# Sequence edits in an antibody Fv against a DNA ligase BRCT domain

The target is the BRCT domain of DNA ligase from Coprothermobacter proteolyticus.

Target sequence: SIEGPLKGLTFVFTGTLTSMSRGDAAKLVQSLGGKVASSVSKNVDYVVVGEDPGSKLDKAQKLGLTIIDEEAFLKMVKREHNG

Starting Fv, numbered sequentially along each chain: VH: EVQLVQSGAEVKKPGESLKISCKGSGYIFFLGQIGWVRQMPGKGLEWMGIIFSYNSNTRYSPSFQGQVTISADKSITTAYLQWSSLKASDTAMYYCARPGRGPTYAYWGQGTLVTVSS VL: DIVMTQTPLSSPVTLGQPASISCRSSQSLVDSDGYTFLSWLQQRPGQPPRLLIYDVSKRASGVPDRFSGSGAGTDFTLKISRVEAEDVGVYYCMQTLQFPYTFGGGTKVEIK

In silico complex, binder last:
Amino acid sequence: SIEGPLKGLTFVFTGTLTSMSRGDAAKLVQSLGGKVASSVSKNVDYVVVGEDPGSKLDKAQKLGLTIIDEEAFLKMVKREHNG
Amino acid sequence: EVQLVQSGAEVKKPGESLKISCKGSGYIFFLGQIGWVRQMPGKGLEWMGIIFSYNSNTRYSPSFQGQVTISADKSITTAYLQWSSLKASDTAMYYCARPGRGPTYAYWGQGTLVTVSS
Amino acid sequence: DIVMTQTPLSSPVTLGQPASISCRSSQSLVDSDGYTFLSWLQQRPGQPPRLLIYDVSKRASGVPDRFSGSGAGTDFTLKISRVEAEDVGVYYCMQTLQFPYTFGGGTKVEIK
Repeated sequence: SIEGPLKGLTFVFTGTLTSMSRGDAAKLVQSLGGKVASSVSKNVDYVVVGEDPGSKLDKAQKLGLTIIDEEAFLKMVKREHNG
Repeated sequence: EVQLVQSGAEVKKPGESLKISCKGSGYIFFLGQIGWVRQMPGKGLEWMGIIFSYNSNTRYSPSFQGQVTISADKSITTAYLQWSSLKASDTAMYYCARPGRGPTYAYWGQGTLVTVSS
Repeated sequence: DIVMTQTPLSSPVTLGQPASISCRSSQSLVDSDGYTFLSWLQQRPGQPPRLLIYDVSKRASGVPDRFSGSGAGTDFTLKISRVEAEDVGVYYCMQTLQFPYTFGGGTKVEIK
């Protein structure tokens, strides 16, 4: 595992990102010490929503998870990466 | 450490407009979902509605639908509760609240007392 | 709307003695994944509400172990094993299974 500014944080992606593939987004999160899950659960810290999200978004809302859009995600990783 | 800080107490007359705020802060903080809760003097808690900050979608309790407007500005991590025309019956303490890990409200603002009297 | 009914309305208790608060929902709070959407809040005099218990029985961070939650389906209980002076306040159950979110009417715990 990698130490980093996202250590201890778990992300889920739903929908299509415009800036990169979801696979590349997952690698980016992992390079910053975070984890990526394939499904929404109470252990997820952030749900990143792209275009045309599926059922994961509805579940994230129901579970009260923090939902952010792609722009917010990119700002988060750029700040952590550059800082 | 997530913190929700609300705007200060308000004394208003019936018919006046009002917008109160709830600003969030914390490391890697996002406003997320912000709920608003009313507590009339000496009474219990009433859920007013919620906003999902990522897209500004709102849901209101039927009792408050059309009575208030909930909004957010995610660029400054602030949610708002707004009346176009206050009534004396709007006199209450208003709290904002946010989920932590799970749907229940783990973080609460300090409250904003709104007093509406002629 | 899911109606949340709390009993008693007031619970005067001697310091060091237990208190027990009941909350009943008008329908099951369990979703299709088996998660139960019931929490308990504490509101001390002059303070905002504070999360005590989530997921029926899990204590929030910083909540002493004298607070415990239990229950299933539609019937839930909050217990304080030994009431301390700082426990004075109003306790609310809250459901977050579906909108509108709803609270119980509150139970005032006070020292007699």

All structures and outcomes here are computed predictions, not measurements, and real binding may differ.

1. The first round makes VH Y54->K in CDR-H2, where the tyrosine lies against target V49, L57, I67 and I68 and hydrogen-bonds to target Q61. The edit is predicted to impair binding severely and is not kept. No reliable placement emerges for the variant, probably because a charged, flexible lysine is a poor substitute for a ring covering a hydrophobic patch.

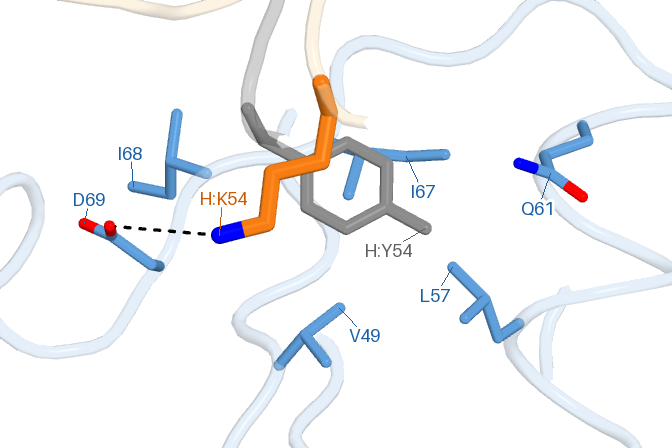
VH Y54->K, with the old side chain in gray, the new one in orange, and target V49, L57, Q61, I67, I68 and D69 in blue. Only one of the repeated predictions is pictured each time, with dashes for its possible hydrogen bonds; the discussion ignores those that don't recur across predictions.

2. VL F37->E replaces a CDR-L1 phenylalanine that rests on target K62 and L63. The predicted effect is strongly negative, and the parent sequence stands. The complex can no longer be modelled with confidence. Although a lysine is nearby, the cost of burying a carboxylate beside target L63 may outweigh any attraction between the charges.

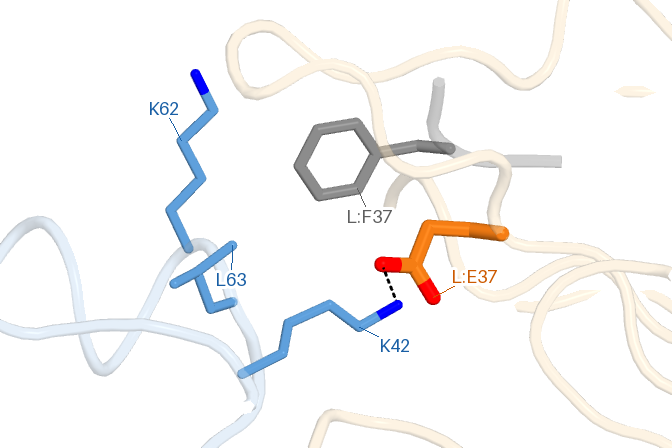
VL F37->E beside target K42, K62 and L63.

3. Also in CDR-L1, VL D31->S changes an aspartate that only grazes target K62. The variant is predicted to bind more weakly and is set aside. Serine makes no consistent contact, and VH Y54 loses its packing against target V49. The aspartate may contribute through longer-range attraction to this lysine-rich surface, which a neutral serine cannot supply.

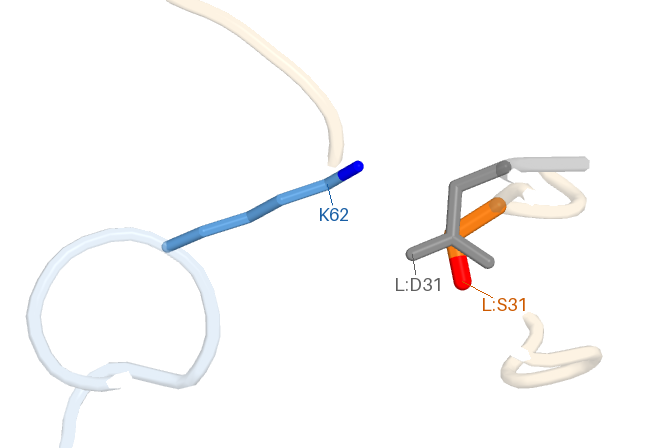
VL D31->S shown with target K62.

4. VH F52->R alters a CDR-H2 phenylalanine that leans on Q61 in a target helix. Binding is predicted to be much weaker, so phenylalanine stays. The variant has no well-defined binding mode from which to read contacts. A flat, neutral ring plausibly fits against the glutamine better than a long, charged side chain near the target's lysines.

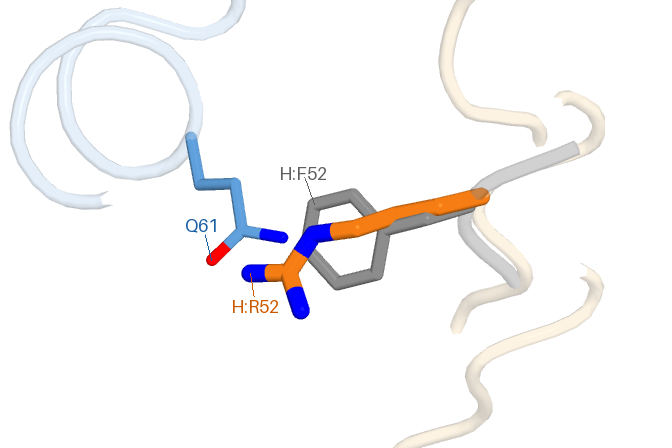
VH F52->R near target Q61, with the variant laid onto the pose of the parent sequence.

5. In CDR-H3, VH R101->K exchanges an arginine that forms a salt bridge with target D45. The edit is predicted to improve binding and enters the parent sequence. Lysine forms the same salt bridge, so the contacts do not explain the gain. One possibility is that the broad guanidinium group of arginine fits less easily against this target loop.

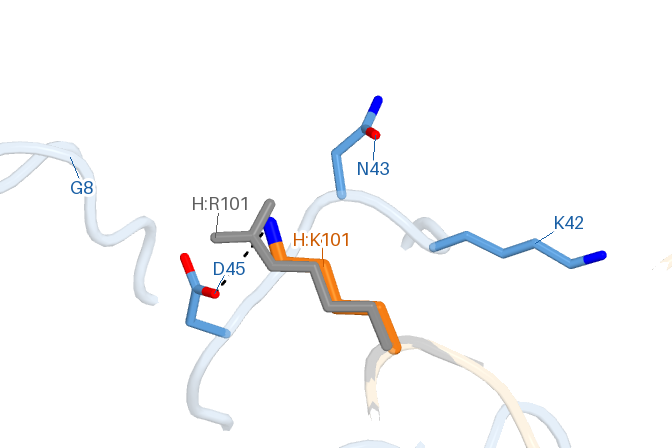
VH R101->K with target G8, K42, N43 and D45.

6. VH F29->D changes a CDR-H1 phenylalanine that has no stable contact with the target. The predicted effect is large and negative, and the edit is dropped. Aspartate brushes target I68, while VH I28 loses its backbone hydrogen bond to target Y46 and VH F30 its packing against target I68. In this pose, the edit seems to disturb how the loop presents the neighboring residues.

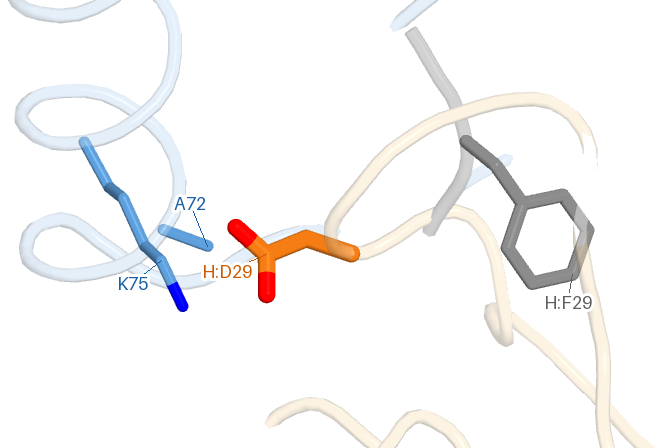
VH F29->D near target A72 and K75, with the old binder laid onto the new pose.

7. VH Y27->I replaces a CDR-H1 tyrosine in light contact with target P5, Y46 and E80. This variant is predicted to bind more weakly than the parent sequence, which is retained. Isoleucine finds no lasting partner, and the backbone hydrogen bond from VH I28 to target Y46 again disappears. The shorter, branched side chain may lack the reach to steady this end of the loop.

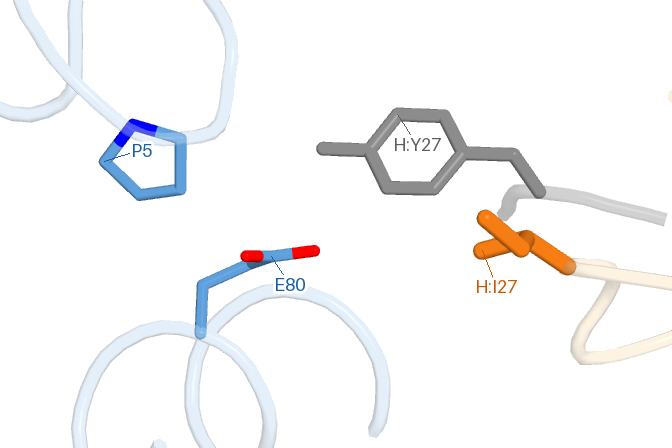
VH Y27->I alongside target P5 and E80.

8. This round makes VH G102->R at a CDR-H3 glycine that skims target L63 and G64. The edit is predicted to impair binding greatly and goes no further. The Fv has no dependable position on the target. The loop probably passes too close to the surface to admit an arginine, or needs a backbone shape that favors glycine.

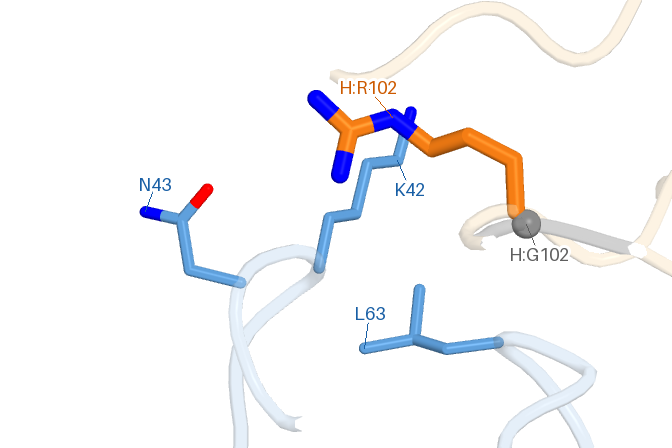
VH G102->R near target K42, N43 and L63, with the variant laid onto the pose of the parent sequence.

9. VH Y54->S edits the CDR-H2 tyrosine, which in the current parent sequence contacts target L57, I67 and I68 and hydrogen-bonds to target Q61. Far weaker binding is predicted, and tyrosine remains. As with lysine, the arrangement of the complex becomes uncertain. Serine keeps a hydroxyl but is much shorter, which suggests that the ring is needed both to cover the patch and to carry the hydroxyl to the glutamine.

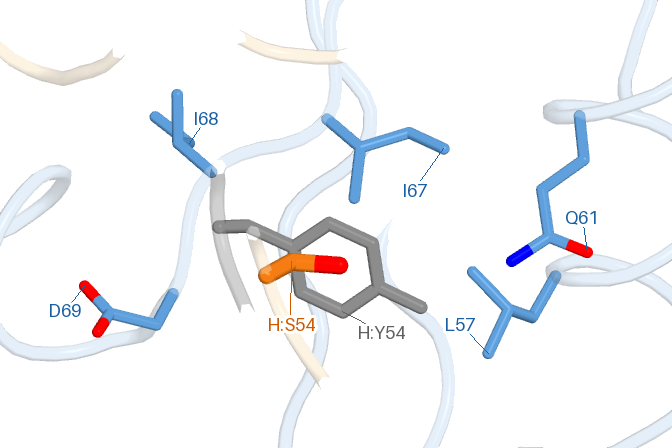
VH Y54->S among target L57, Q61, I67, I68 and D69.

10. VL F37->T substitutes the CDR-L1 phenylalanine that sits against target K62 and L63. The predicted effect is positive, and the variant becomes the parent sequence. The pose shifts, with threonine settling against target K42. VH Y27 gains packing and a backbone hydrogen bond with target R79, while VH I28 loses its bond to target Y46. VH Q33 trades its packing against target G64 and its bond to the target L65 backbone for a bond to the G64 backbone. Given the glutamate result, a small, uncharged residue here may permit a better seating of the whole Fv.

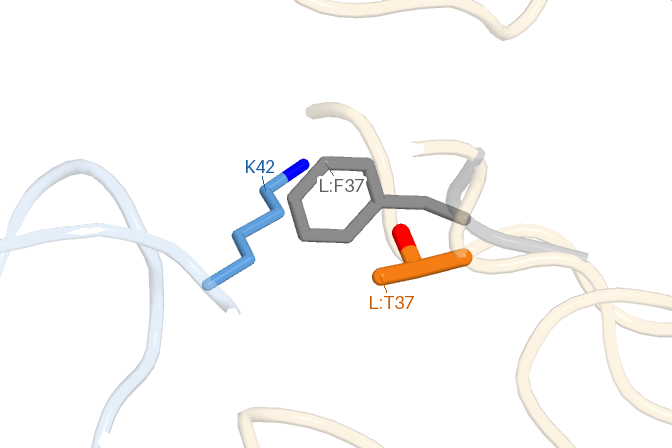
VL F37->T next to target K42, with the old binder laid onto the new pose.

11. VH K101->H changes the CDR-H3 lysine, which now lies along target D45, forms a salt bridge with it and hydrogen-bonds to the backbone of target G8. Predicted binding is essentially unchanged, and the parent sequence keeps lysine. Histidine only just reaches target D45. The lysine's polar contacts may therefore bring little net benefit, perhaps because they compete with water.

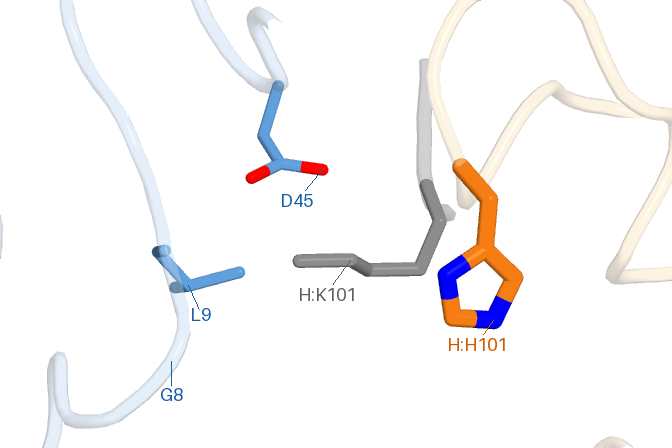
VH K101->H with target G8, L9 and D45.

12. In CDR-H1, VH G32->N adds a side chain where glycine makes faint contact with target T66 and I67. The variant is predicted to bind much more weakly and is discarded. No trustworthy model of the complex results. There is probably too little room for asparagine where the loop approaches the target strand.

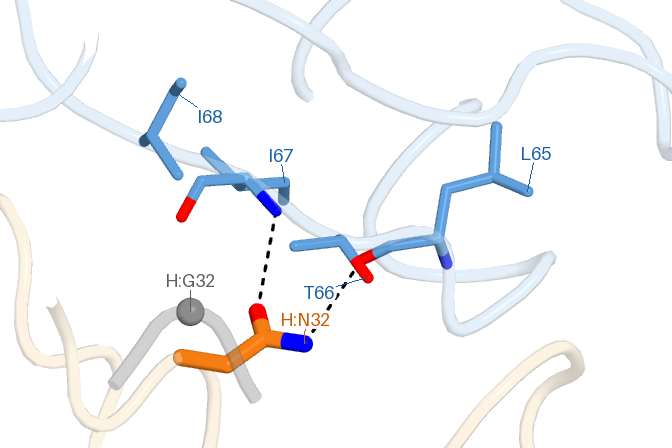
VH G32->N facing target L65, T66, I67 and I68.

13. VH F29->D is applied to the current parent sequence, in which the phenylalanine lightly touches target R79. The edit is predicted to improve binding and is carried forward. Aspartate makes marginal contact with target M76, and VH Y27 loses its packing against target R79, neither of which explains the gain. The contrast with round 6 may reflect the shifted pose, where the bond from VH I28 to target Y46 is already gone and cannot be lost.

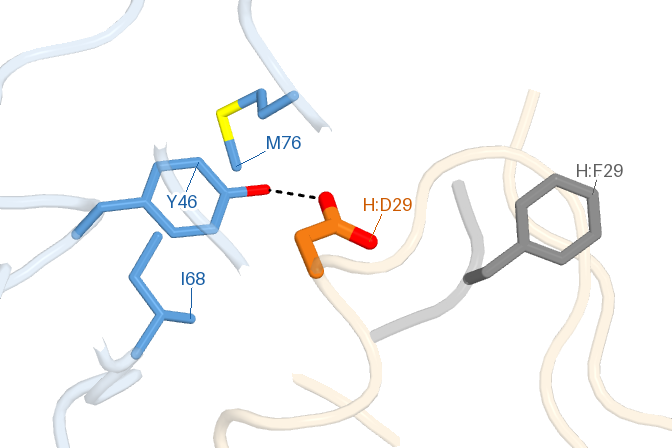
VH F29->D near target Y46, I68 and M76, with the old binder laid onto the new pose.

14. VL D31->E lengthens the CDR-L1 aspartate, now at the edge of contact with target K42. The predicted effect is negative, so aspartate is kept. Glutamate presses against target K42, but the closer contact brings no advantage. Together with the serine result, this suggests that both the charge and the short length of aspartate matter.

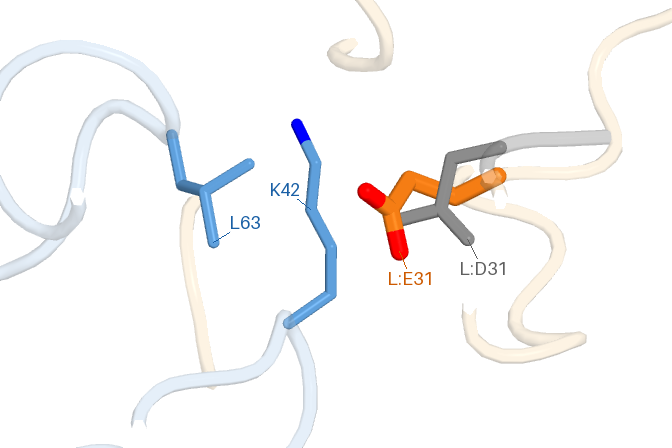
VL D31->E beside target K42 and L63.

15. VH Q33->T replaces a CDR-H1 glutamine that hydrogen-bonds to the backbone of target G64. The variant is predicted to bind more tightly and becomes the parent sequence. Threonine bonds to the backbone of target L65 and I67. Elsewhere, VH Y54 regains its hydrogen bond to target Q61, VH P103 meets target L65, and VL F99 meets target K62. The shorter polar side chain probably lets the surrounding loops draw closer.

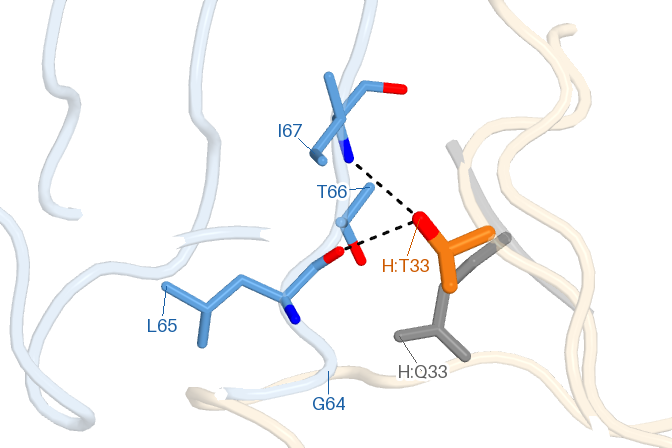
VH Q33->T with target G64, L65, T66 and I67.

16. VH P103->I changes a CDR-H3 proline nestled against target K42 and L65. The edit is predicted to impair binding and is not adopted. Isoleucine keeps both contacts and adds target G64, and VL D31 gains packing against target K42, so the contacts do not account for the loss. Proline's restraint on the loop may be worth more than the added surface.

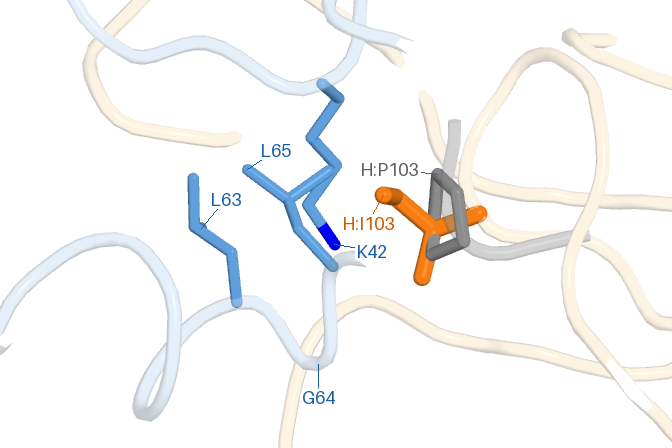
VH P103->I against target K42, L63, G64 and L65.

The best design is that of round 15, carrying VH F29->D + VH Q33->T + VH R101->K + VL F37->T. It is predicted to bind far more tightly than the starting Fv, and its interface is modelled with confidence.

Final sequence: VH: EVQLVQSGAEVKKPGESLKISCKGSGYIDFLGTIGWVRQMPGKGLEWMGIIFSYNSNTRYSPSFQGQVTISADKSITTAYLQWSSLKASDTAMYYCARPGKGPTYAYWGQGTLVTVSS VL: DIVMTQTPLSSPVTLGQPASISCRSSQSLVDSDGYTTLSWLQQRPGQPPRLLIYDVSKRASGVPDRFSGSGAGTDFTLKISRVEAEDVGVYYCMQTLQFPYTFGGGTKVEIK

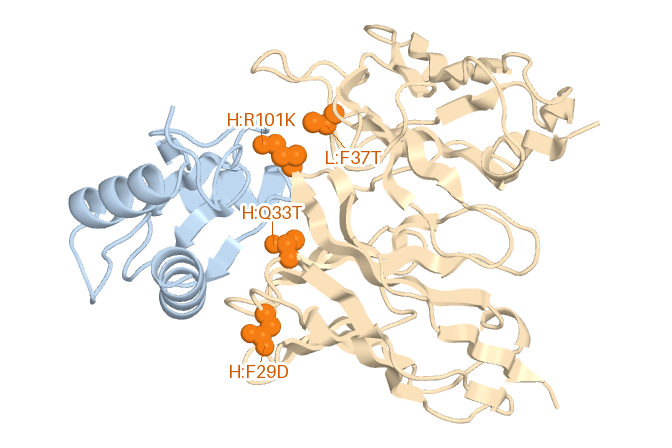
The whole final complex, with the target in pale blue, the binder in pale orange and the side chains that differ from the start as orange spheres.

Against this target, the predictions favor aromatic side chains in CDR-H2. VH Y54 covers target V49, L57 and I67 and bonds to target Q61, while VH F52 lies over target Q61, G64 and I67. CDR-H1 extends the packing, with VH Y27 at target R79 and E80 and the untested VH I28 and F30 around target M76. Near the target backbone, compact residues are preferred: a hydrogen-bonding threonine at VH 33, glycines at VH 32 and 102, and proline at VH 103.

Charge pairs surround this core in the final model. VL D31 and D33 pair with target K42 and K59, and VH K101 and K74 with target D45 and D69. Of these binder positions only VL 31 and VH 101 are varied, the first favoring aspartate and the second lysine or histidine over arginine. A small, neutral threonine is favored at VL 37, beside target K42.

The predictions argue against replacing the CDR-H2 rings with charged or small polar residues, enlarging either glycine, or placing glutamate at VL 37. Extra contacts alone are no sign of tighter predicted binding, and preferences can depend on the rest of the design: aspartate at VH 29 is favored only after the pose shift that accompanies VL F37->T.